Designing a minibinder against a bacterial DUF3293 domain-containing protein

The site on this bacterial DUF3293 domain-containing protein posed a problem of mixed chemistry. Its strands offered hydrophobic side chains, its loops offered polar side chains and backbone groups, and both positive and negative charges lay within reach. A binder on such a surface has to cover the nonpolar parts while compensating any polar group that it strips of water.

The target sequence was: MHPAYFKTQFLTQELVELWPQEFVIVTAYATTGTQWPLEQNEAADRRLESELRVRGGWLMRLTGFSPSTGHAEPGWAFEMLFEEACDLGLRYLQDAIYHVTGDELSVSFCDDRRKQIPVGSFRERLHP

The starting minibinder, 92 residues long, was: MKPVYLSPLRNFMFRGFAAYYLEQQAAARRESGENPISPAETERLLRRLESATDDEIAEFLIGRPTPTYDDITRAAYAFAASLIERFDAARR

Modelled complex:
């Protein structure tokens, strides 16, 4: 598991008074080492957003952010079971997804190595 | 319309996203062979990006007085793209 996954911060511009007890965070942007034009990243992001809105339920825009490089990847927070979220991540060519229970943030590979690996406090990593 | 200045955190994000995109574009050109940007040229572009002033960055957010994080990532892309365009023009 790349060390950067444990340092990731999350940026939000919406005031959320009540976060769900359990949710996931997924991006559709290309993973490290994949060279997508901006338009392709944005198209994948729009596909993911559309899929999530058709599914319905709680949905929030969240942007993942590396404090060591400054790199940011727009993404989404939404309610979904862990196994289903890993399968979704594979469909969007992601190496990993985040899962939150209460305030506990974990990261997991999407493939057959999937396992909730503790990261720490979600709230401490959340910035308005 | 006035320039829009970013907080220190958002400014760091802008610069990081622009640098990441610039490196990815240079790598893509080297792989395709179309108008390649060498590693040395890439380093010069990254140094130019590093030297960018807050004034220069703020100009890419004109029209967005309360930018979203999406606005910032798109502006950072546009800034990196502008540096590459100037580089292309200068070497023709």
């Amino acid at each position: 598991m790349h060390p950067a996954y444990f340092k990731t911060q999350f940026l939000t511009q919406e005031l959320v008074e009540l976060w769900p007890q359990e949710f996931v965070i997924v991006t559709a942007y290309a993973t490290t080492g994949t060279q997508w034009p901006l338009e392709q990243n944005e198209a994948a992001d729009r596909r993911l957003e559309s899929e999530l809105r058709v599914r319905g339920g709680w949905l929030m825009r969240l942007t993942g952010f590396s404090p060591s490089t400054g790199h940011a990847e727009p993404g989404w927070a939404f309610e979904m079971l862990f196994e289903e979220a890993c399968d979704l991540g594979l469909r969007y060519l992601q190496d990993a997804i985040y899962h939150v229970t209460g305030d506990e943030l974990s990261v997991s590979f999407c493939d057959d190595r999937r396992k909730q690996i503790p990261v720490g406090s979600f709230r401490e990593r959340l910035h308005p | 319309m006035k320039p829009v200045y970013l907080s220190p955190l958002r400014n760091f994000m802008f610069r990081g996203f622009a640098a990441y995109y610039l490196e990815q574009q240079a790598a893509a050109r080297r792989e395709s062979g179309e108008n390649p940007i060498s590693p040395a040229e890439t380093e010069r572009l990254l140094r130019r990006l590093e030297s960018a002033t807050d004034d220069e960055i703020a100009e890419f957010l004109i029209g967005r007085p309360t930018p979203t994080y999406d606005d910032i990532t798109r502006a950072a892309y546009a800034f990196a793209a502008s540096l590459i365009e100037r580089f292309d023009a200068a070497r023709r």

All structures and binding effects described here were predicted by models, and experiments might show something different.

In the starting model, helix 1 of the binder placed Leu9, Phe12 and Met13 against target Phe65, with Met13 also reaching target Leu11. Further along, binder Phe17 and Tyr20 lay against target His71. From helix 4, binder Tyr69 met target Leu11, Thr12, Gln13 and Pro128, while binder Asp70 and Arg74 formed salt bridges. Each variant was compared with the parent sequence, meaning the best design up to that point.

Changing binder Asp70 to Ile, in helix 4, gave a far poorer predicted binder. The aspartate had paired with Arg61 on a target strand, and without it the binder could not be placed with confidence. Isoleucine offers neither charge nor side-chain hydrogen bonds to an arginine, so loss of the salt bridge was the likely cause.

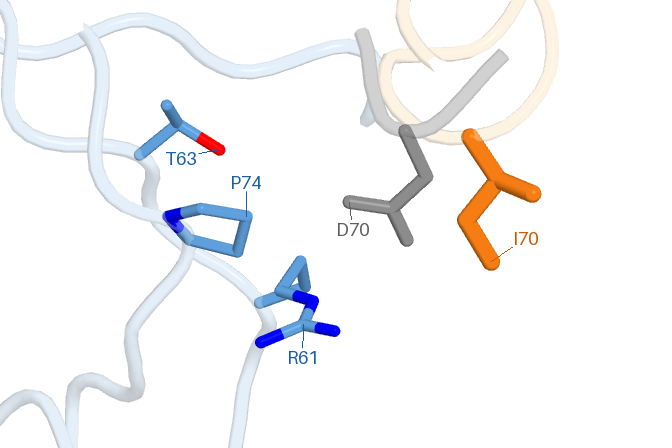
Binder Asp70 to Ile is shown near target Arg61, Thr63 and Pro74, with the old side chain gray, the new one orange and target residues blue. In every panel, a dashed line is a polar contact in that particular model; only those that persist from model to model count as bonds in the text.

With binder Ala28 to Lys, in helix 1, predicted binding was weaker. The alanine had only grazed target Gln35, and the variant gave no reliable complex. A long, charged side chain may have been hard to accommodate there, although so slight a contact explained little.

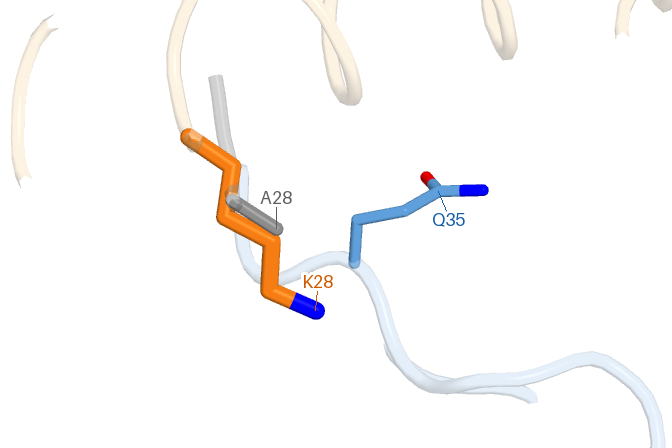
Binder Ala28 to Lys is shown beside target Gln35.

The binder mutations Met13 to Leu and Arg74 to Tyr were together strongly disfavored by the calculation. Met13 had rested on target Leu11 and Phe65, and Arg74 had paired with Glu42 on a target helix. No dependable arrangement emerged for the variant. Leucine kept the hydrophobic character in a different shape, whereas tyrosine could not keep the salt bridge, but their effects could not be separated.

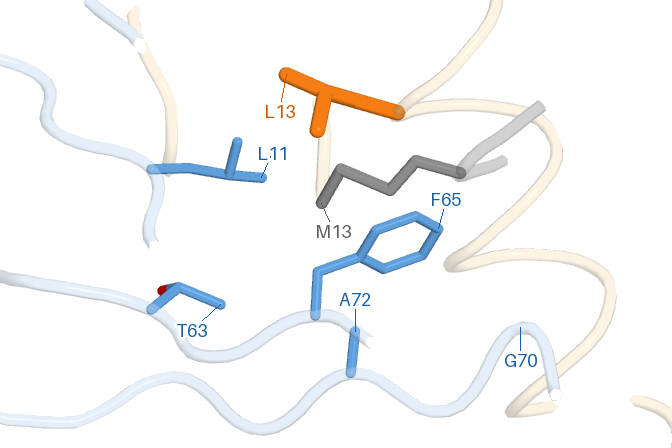
Binder Met13 to Leu is shown with target Leu11, Phe65 and neighboring residues.

Combining Asp70 to Glu with Tyr77 to Arg, both in binder helix 4, was predicted to be very damaging. The original residues had engaged target Arg61 and Leu38, respectively, and the new contacts were uncertain. Glutamate kept the charge but carried it one carbon farther out, while arginine replaced a ring beside a hydrophobic residue with a charged chain. Either could have spoiled the fit.

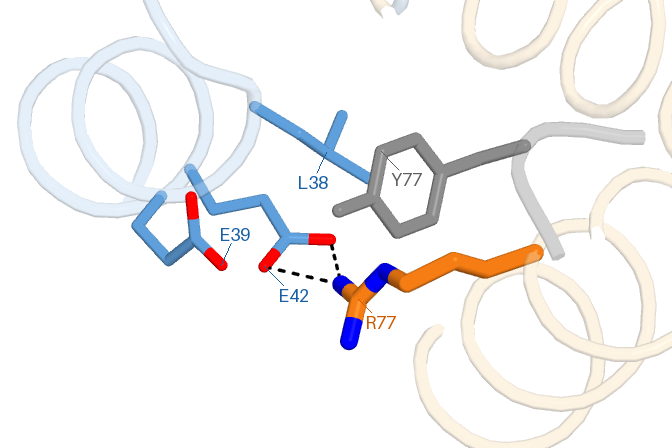
Binder Tyr77 to Arg is shown with target Leu38, Glu39 and Glu42.

The variant carrying Met13 to Phe and Thr73 to Ser was a poorer predicted binder. Its position on the target was unresolved. A rigid ring may have fitted less well than methionine against target Leu11 and Phe65, or the smaller serine in helix 4 may have lost the threonine's marginal contact with target Ala72 and Pro74.

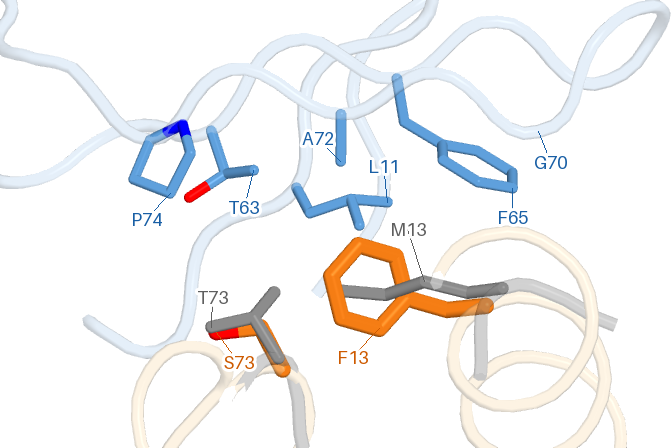
Binder Met13 to Phe and Thr73 to Ser are shown with target residues including Leu11, Phe65, Ala72 and Pro74.

Binder Gly16 to Val together with Pro67 to Asp weakened predicted binding. Gly16, in helix 1, had just brushed the target loop at Thr69, Gly70 and His71, while Pro67, in a binder loop, had made a backbone hydrogen bond to target Gln13. The variant could not be modelled reliably on the target. Crowding by valine and greater loop flexibility without proline were both plausible reasons.

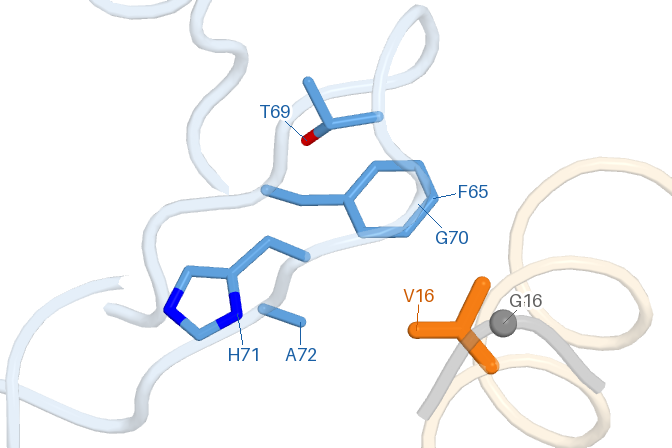
Binder Gly16 to Val is shown with target Phe65 and the stretch from Thr69 to Ala72.

When binder Thr68 was changed to Tyr, predicted binding was much weaker. This loop threonine had made only glancing contact with target Gln13, and the tyrosine variant had no trustworthy placement. The contacts did not explain so large an effect, though the loop leading into helix 4 may have had little room for a ring.

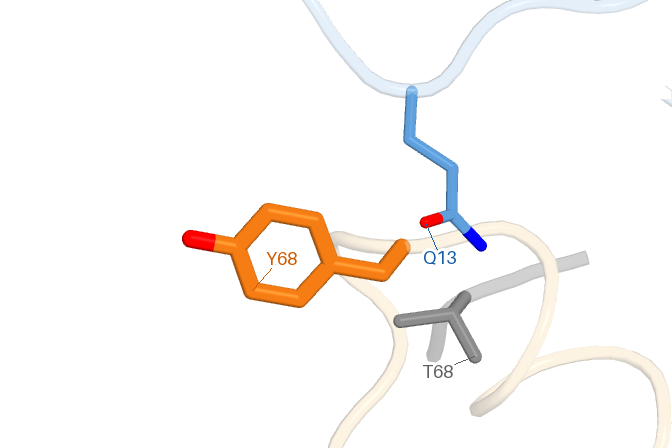
Binder Thr68 to Tyr is shown beside target Gln13.

The binder pair Gln24 to Tyr and Asp70 to His was disfavored by the calculation. Gln24, in helix 1, had lain against target Gln35, and the variant's contacts could not be established. Histidine cannot supply the negative charge that Asp70 had presented to target Arg61. That agreed with the isoleucine result, although the tyrosine may also have mattered. The starting design remained the parent sequence.

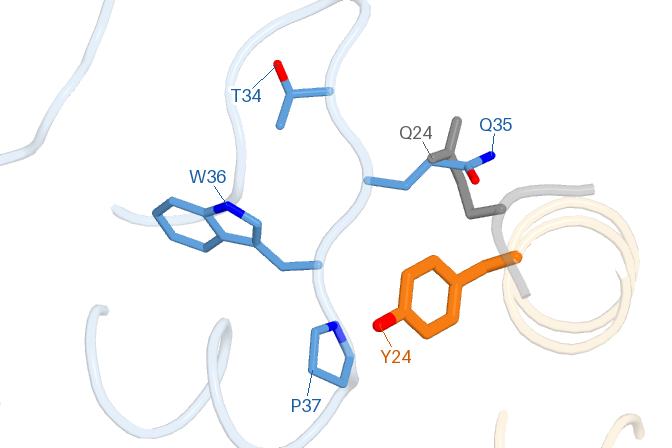
Binder Gln24 to Tyr is shown with target Thr34, Gln35, Trp36 and Pro37.

Changing binder Met13 to Ile gave a better predicted binder, which became the parent sequence. Isoleucine kept the contacts with target Leu11 and Phe65 and added one with Gly70. Elsewhere, binder Arg10 gained a hydrogen bond to target Gln13, and binder Phe12 lost contact with target Phe65. A compact, branched side chain probably suited this hydrophobic patch better than flexible methionine. Leucine and phenylalanine had appeared here only alongside other mutations, so they could not be ranked directly against isoleucine.

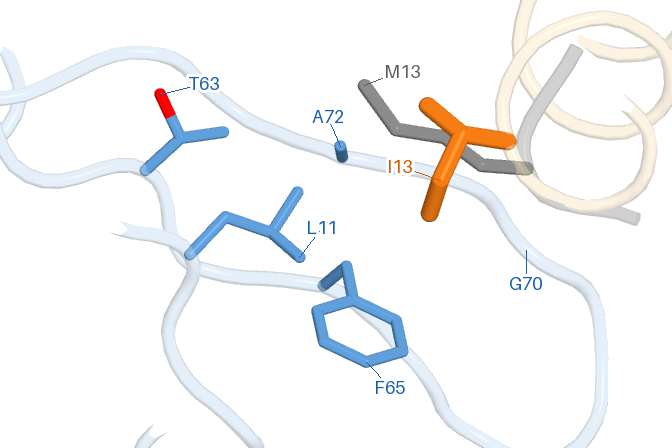
Binder Met13 to Ile is shown with target residues including Leu11, Phe65 and Gly70.

Binder Tyr77 to Gln was predicted to be highly damaging. The tyrosine had covered target Leu38, and the variant yielded no convincing complex. As a lone mutation, it suggested that this leucine needed a broad nonpolar face opposite it, which neither glutamine nor the earlier arginine supplied.

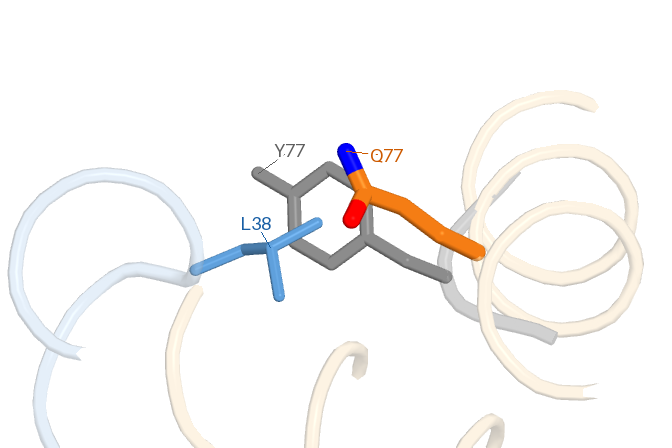
Binder Tyr77 to Gln is shown near target Leu38, with the variant laid onto the parent's pose.

With binder Thr68 to Ile, the design was a far poorer predicted binder. The threonine's light touch on target Gln13 again explained little, and the new binding arrangement was uncertain. Isoleucine branches like threonine but is larger and lacks the hydroxyl, so small size or a hydroxyl near the backbone may have mattered. Either reading also fitted the tyrosine result.

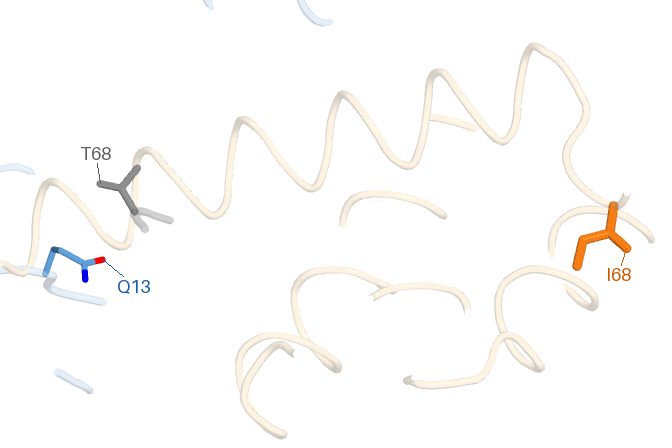
Binder Thr68 to Ile is shown near target Gln13, with the variant superimposed on the parent's pose.

Phe17 to Gln and Glu23 to Lys, both in binder helix 1, were together strongly favored by the calculation, and both entered the parent sequence. In the preceding parent, Phe17 had leaned on target Ala72 and Pro74. Gln17 lay against target His71 and Ala72 and hydrogen-bonded to both the histidine and the alanine backbone. An amide can donate and accept hydrogen bonds, which appeared to suit this junction of loop and strand. Glu23 had skimmed target Gln35, and Lys23 made no persistent contact. The contacts pointed to the glutamine, but a contribution from the charge reversal remained possible.

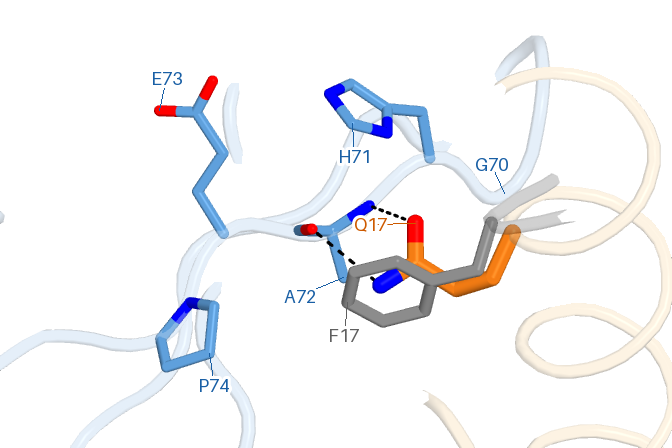
Binder Phe17 to Gln is shown with the target stretch from Gly70 to Pro74.

Binder Gln17 to Leu made predicted binding much weaker. Leucine still touched target Ala72 but lost both hydrogen bonds and the packing against His71. Binder Leu9 and Ile13 also lost contact with target Leu11 and Gly70, respectively, and new contacts from binder Arg10 and Tyr21 evidently did not compensate. Because Lys23 was retained, this variant isolated position 17 and supported a need for hydrogen bonding that neither leucine nor phenylalanine could meet.

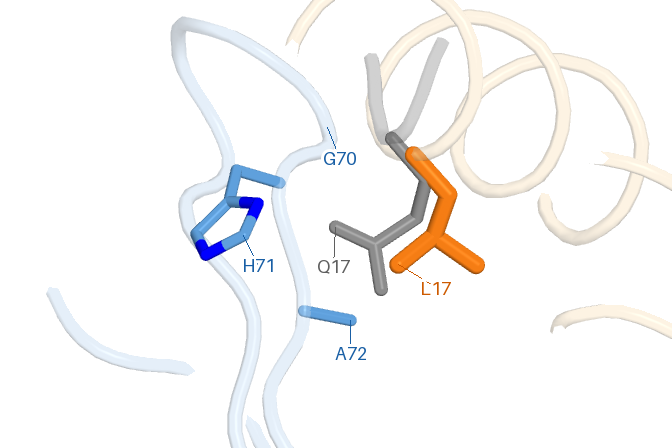
Binder Gln17 to Leu is shown with target Gly70, His71 and Ala72.

The variant with Phe12 to Ser and Tyr69 to Trp was a much poorer predicted binder. Phe12 had covered target Pro67, Thr69 and Gly70, whereas serine held no lasting contact. Binder Tyr69 had lain against target Leu11 and Gln13. Tryptophan also reached target Thr12 and Pro128 and hydrogen-bonded to the Thr12 backbone, but the backbone hydrogen bond to Gln13 disappeared. Binder Leu9, Ile13 and Gln17 lost some packing too. Uncovering the target loop, making room for the larger ring, or both may have loosened helix 1.

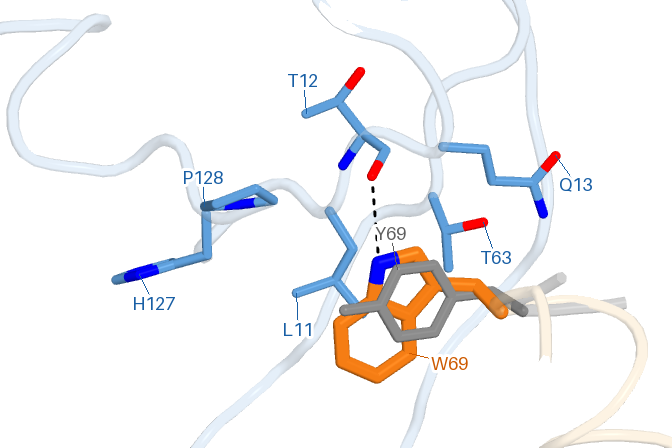
Binder Tyr69 to Trp is shown with target residues including Leu11, Thr12, Gln13 and Pro128.

With binder Ala19 to Arg, in helix 1, predicted binding was stronger, and the mutation joined the parent sequence. Alanine had made no stable contact, while arginine hydrogen-bonded to the backbone of target Thr69. Its length probably let it reach a loop carbonyl from the edge of the interface.

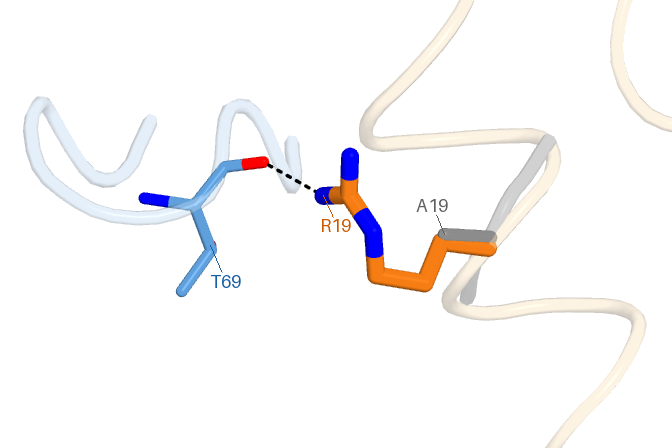
Binder Ala19 to Arg is shown beside target Thr69.

Binder Thr68 to Ile, made in this new parent sequence, was heavily disfavored by the calculation. The faint contact with target Gln13 vanished and the binder shifted. Binder Phe79, Leu83 and Phe87 now met target Leu38, Pro74 and Leu11, respectively, while binder Ile13 left target Leu11 and Gly70, and binder Tyr69 also left Leu11. This suggested that the threonine helped to position the interface while contributing little contact itself.

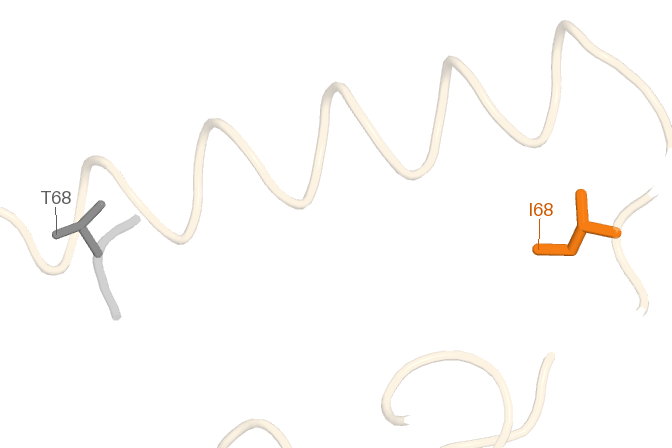
Binder Thr68 to Ile is shown with the old binder laid onto the new pose and no target residue close enough to be drawn.

The best design overall carried Met13 to Ile, Phe17 to Gln, Ala19 to Arg and Glu23 to Lys. It was a far better predicted binder than the start, and its interface was modelled with confidence.

Its sequence was: MKPVYLSPLRNFIFRGQARYYLKQQAAARRESGENPISPAETERLLRRLESATDDEIAEFLIGRPTPTYDDITRAAYAFAASLIERFDAARR

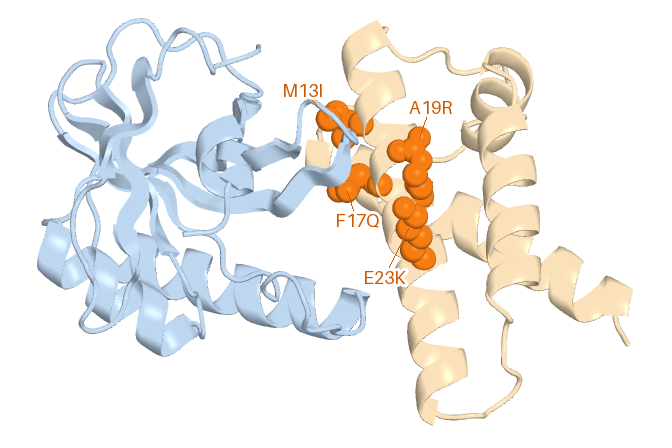
The whole final complex is shown with the target pale blue, the binder pale orange and the side chains that differ from the start as orange spheres.

Along binder helix 1, the predictions favored hydrophobic packing followed by hydrogen bonding. Leu9 and a compact Ile13 covered target Leu11 and Phe65, and the Phe12 ring covered the neighboring target loop. An amide at binder position 17 engaged target His71 and the Ala72 backbone, and a long donor at position 19 reached the target Thr69 backbone. Binder Tyr20 and Gln24 added packing against target His71 and Gln35.

In and around binder helix 4, the favored design kept Pro67 and Tyr69 hydrogen-bonded through the backbone to target Gln13, Asp70 and Arg74 opposite target Arg61 and Glu42, and aromatic Tyr77 on target Leu38. Single mutations argued against hydrophobic replacements at binder positions 17 and 70, glutamine at 77, lysine at 28 and bulkier residues in place of Thr68. Evidence about changing binder positions 12, 16, 24, 67, 69, 73 and 74 came only from pairs, so the predictions supported keeping those residues with less certainty.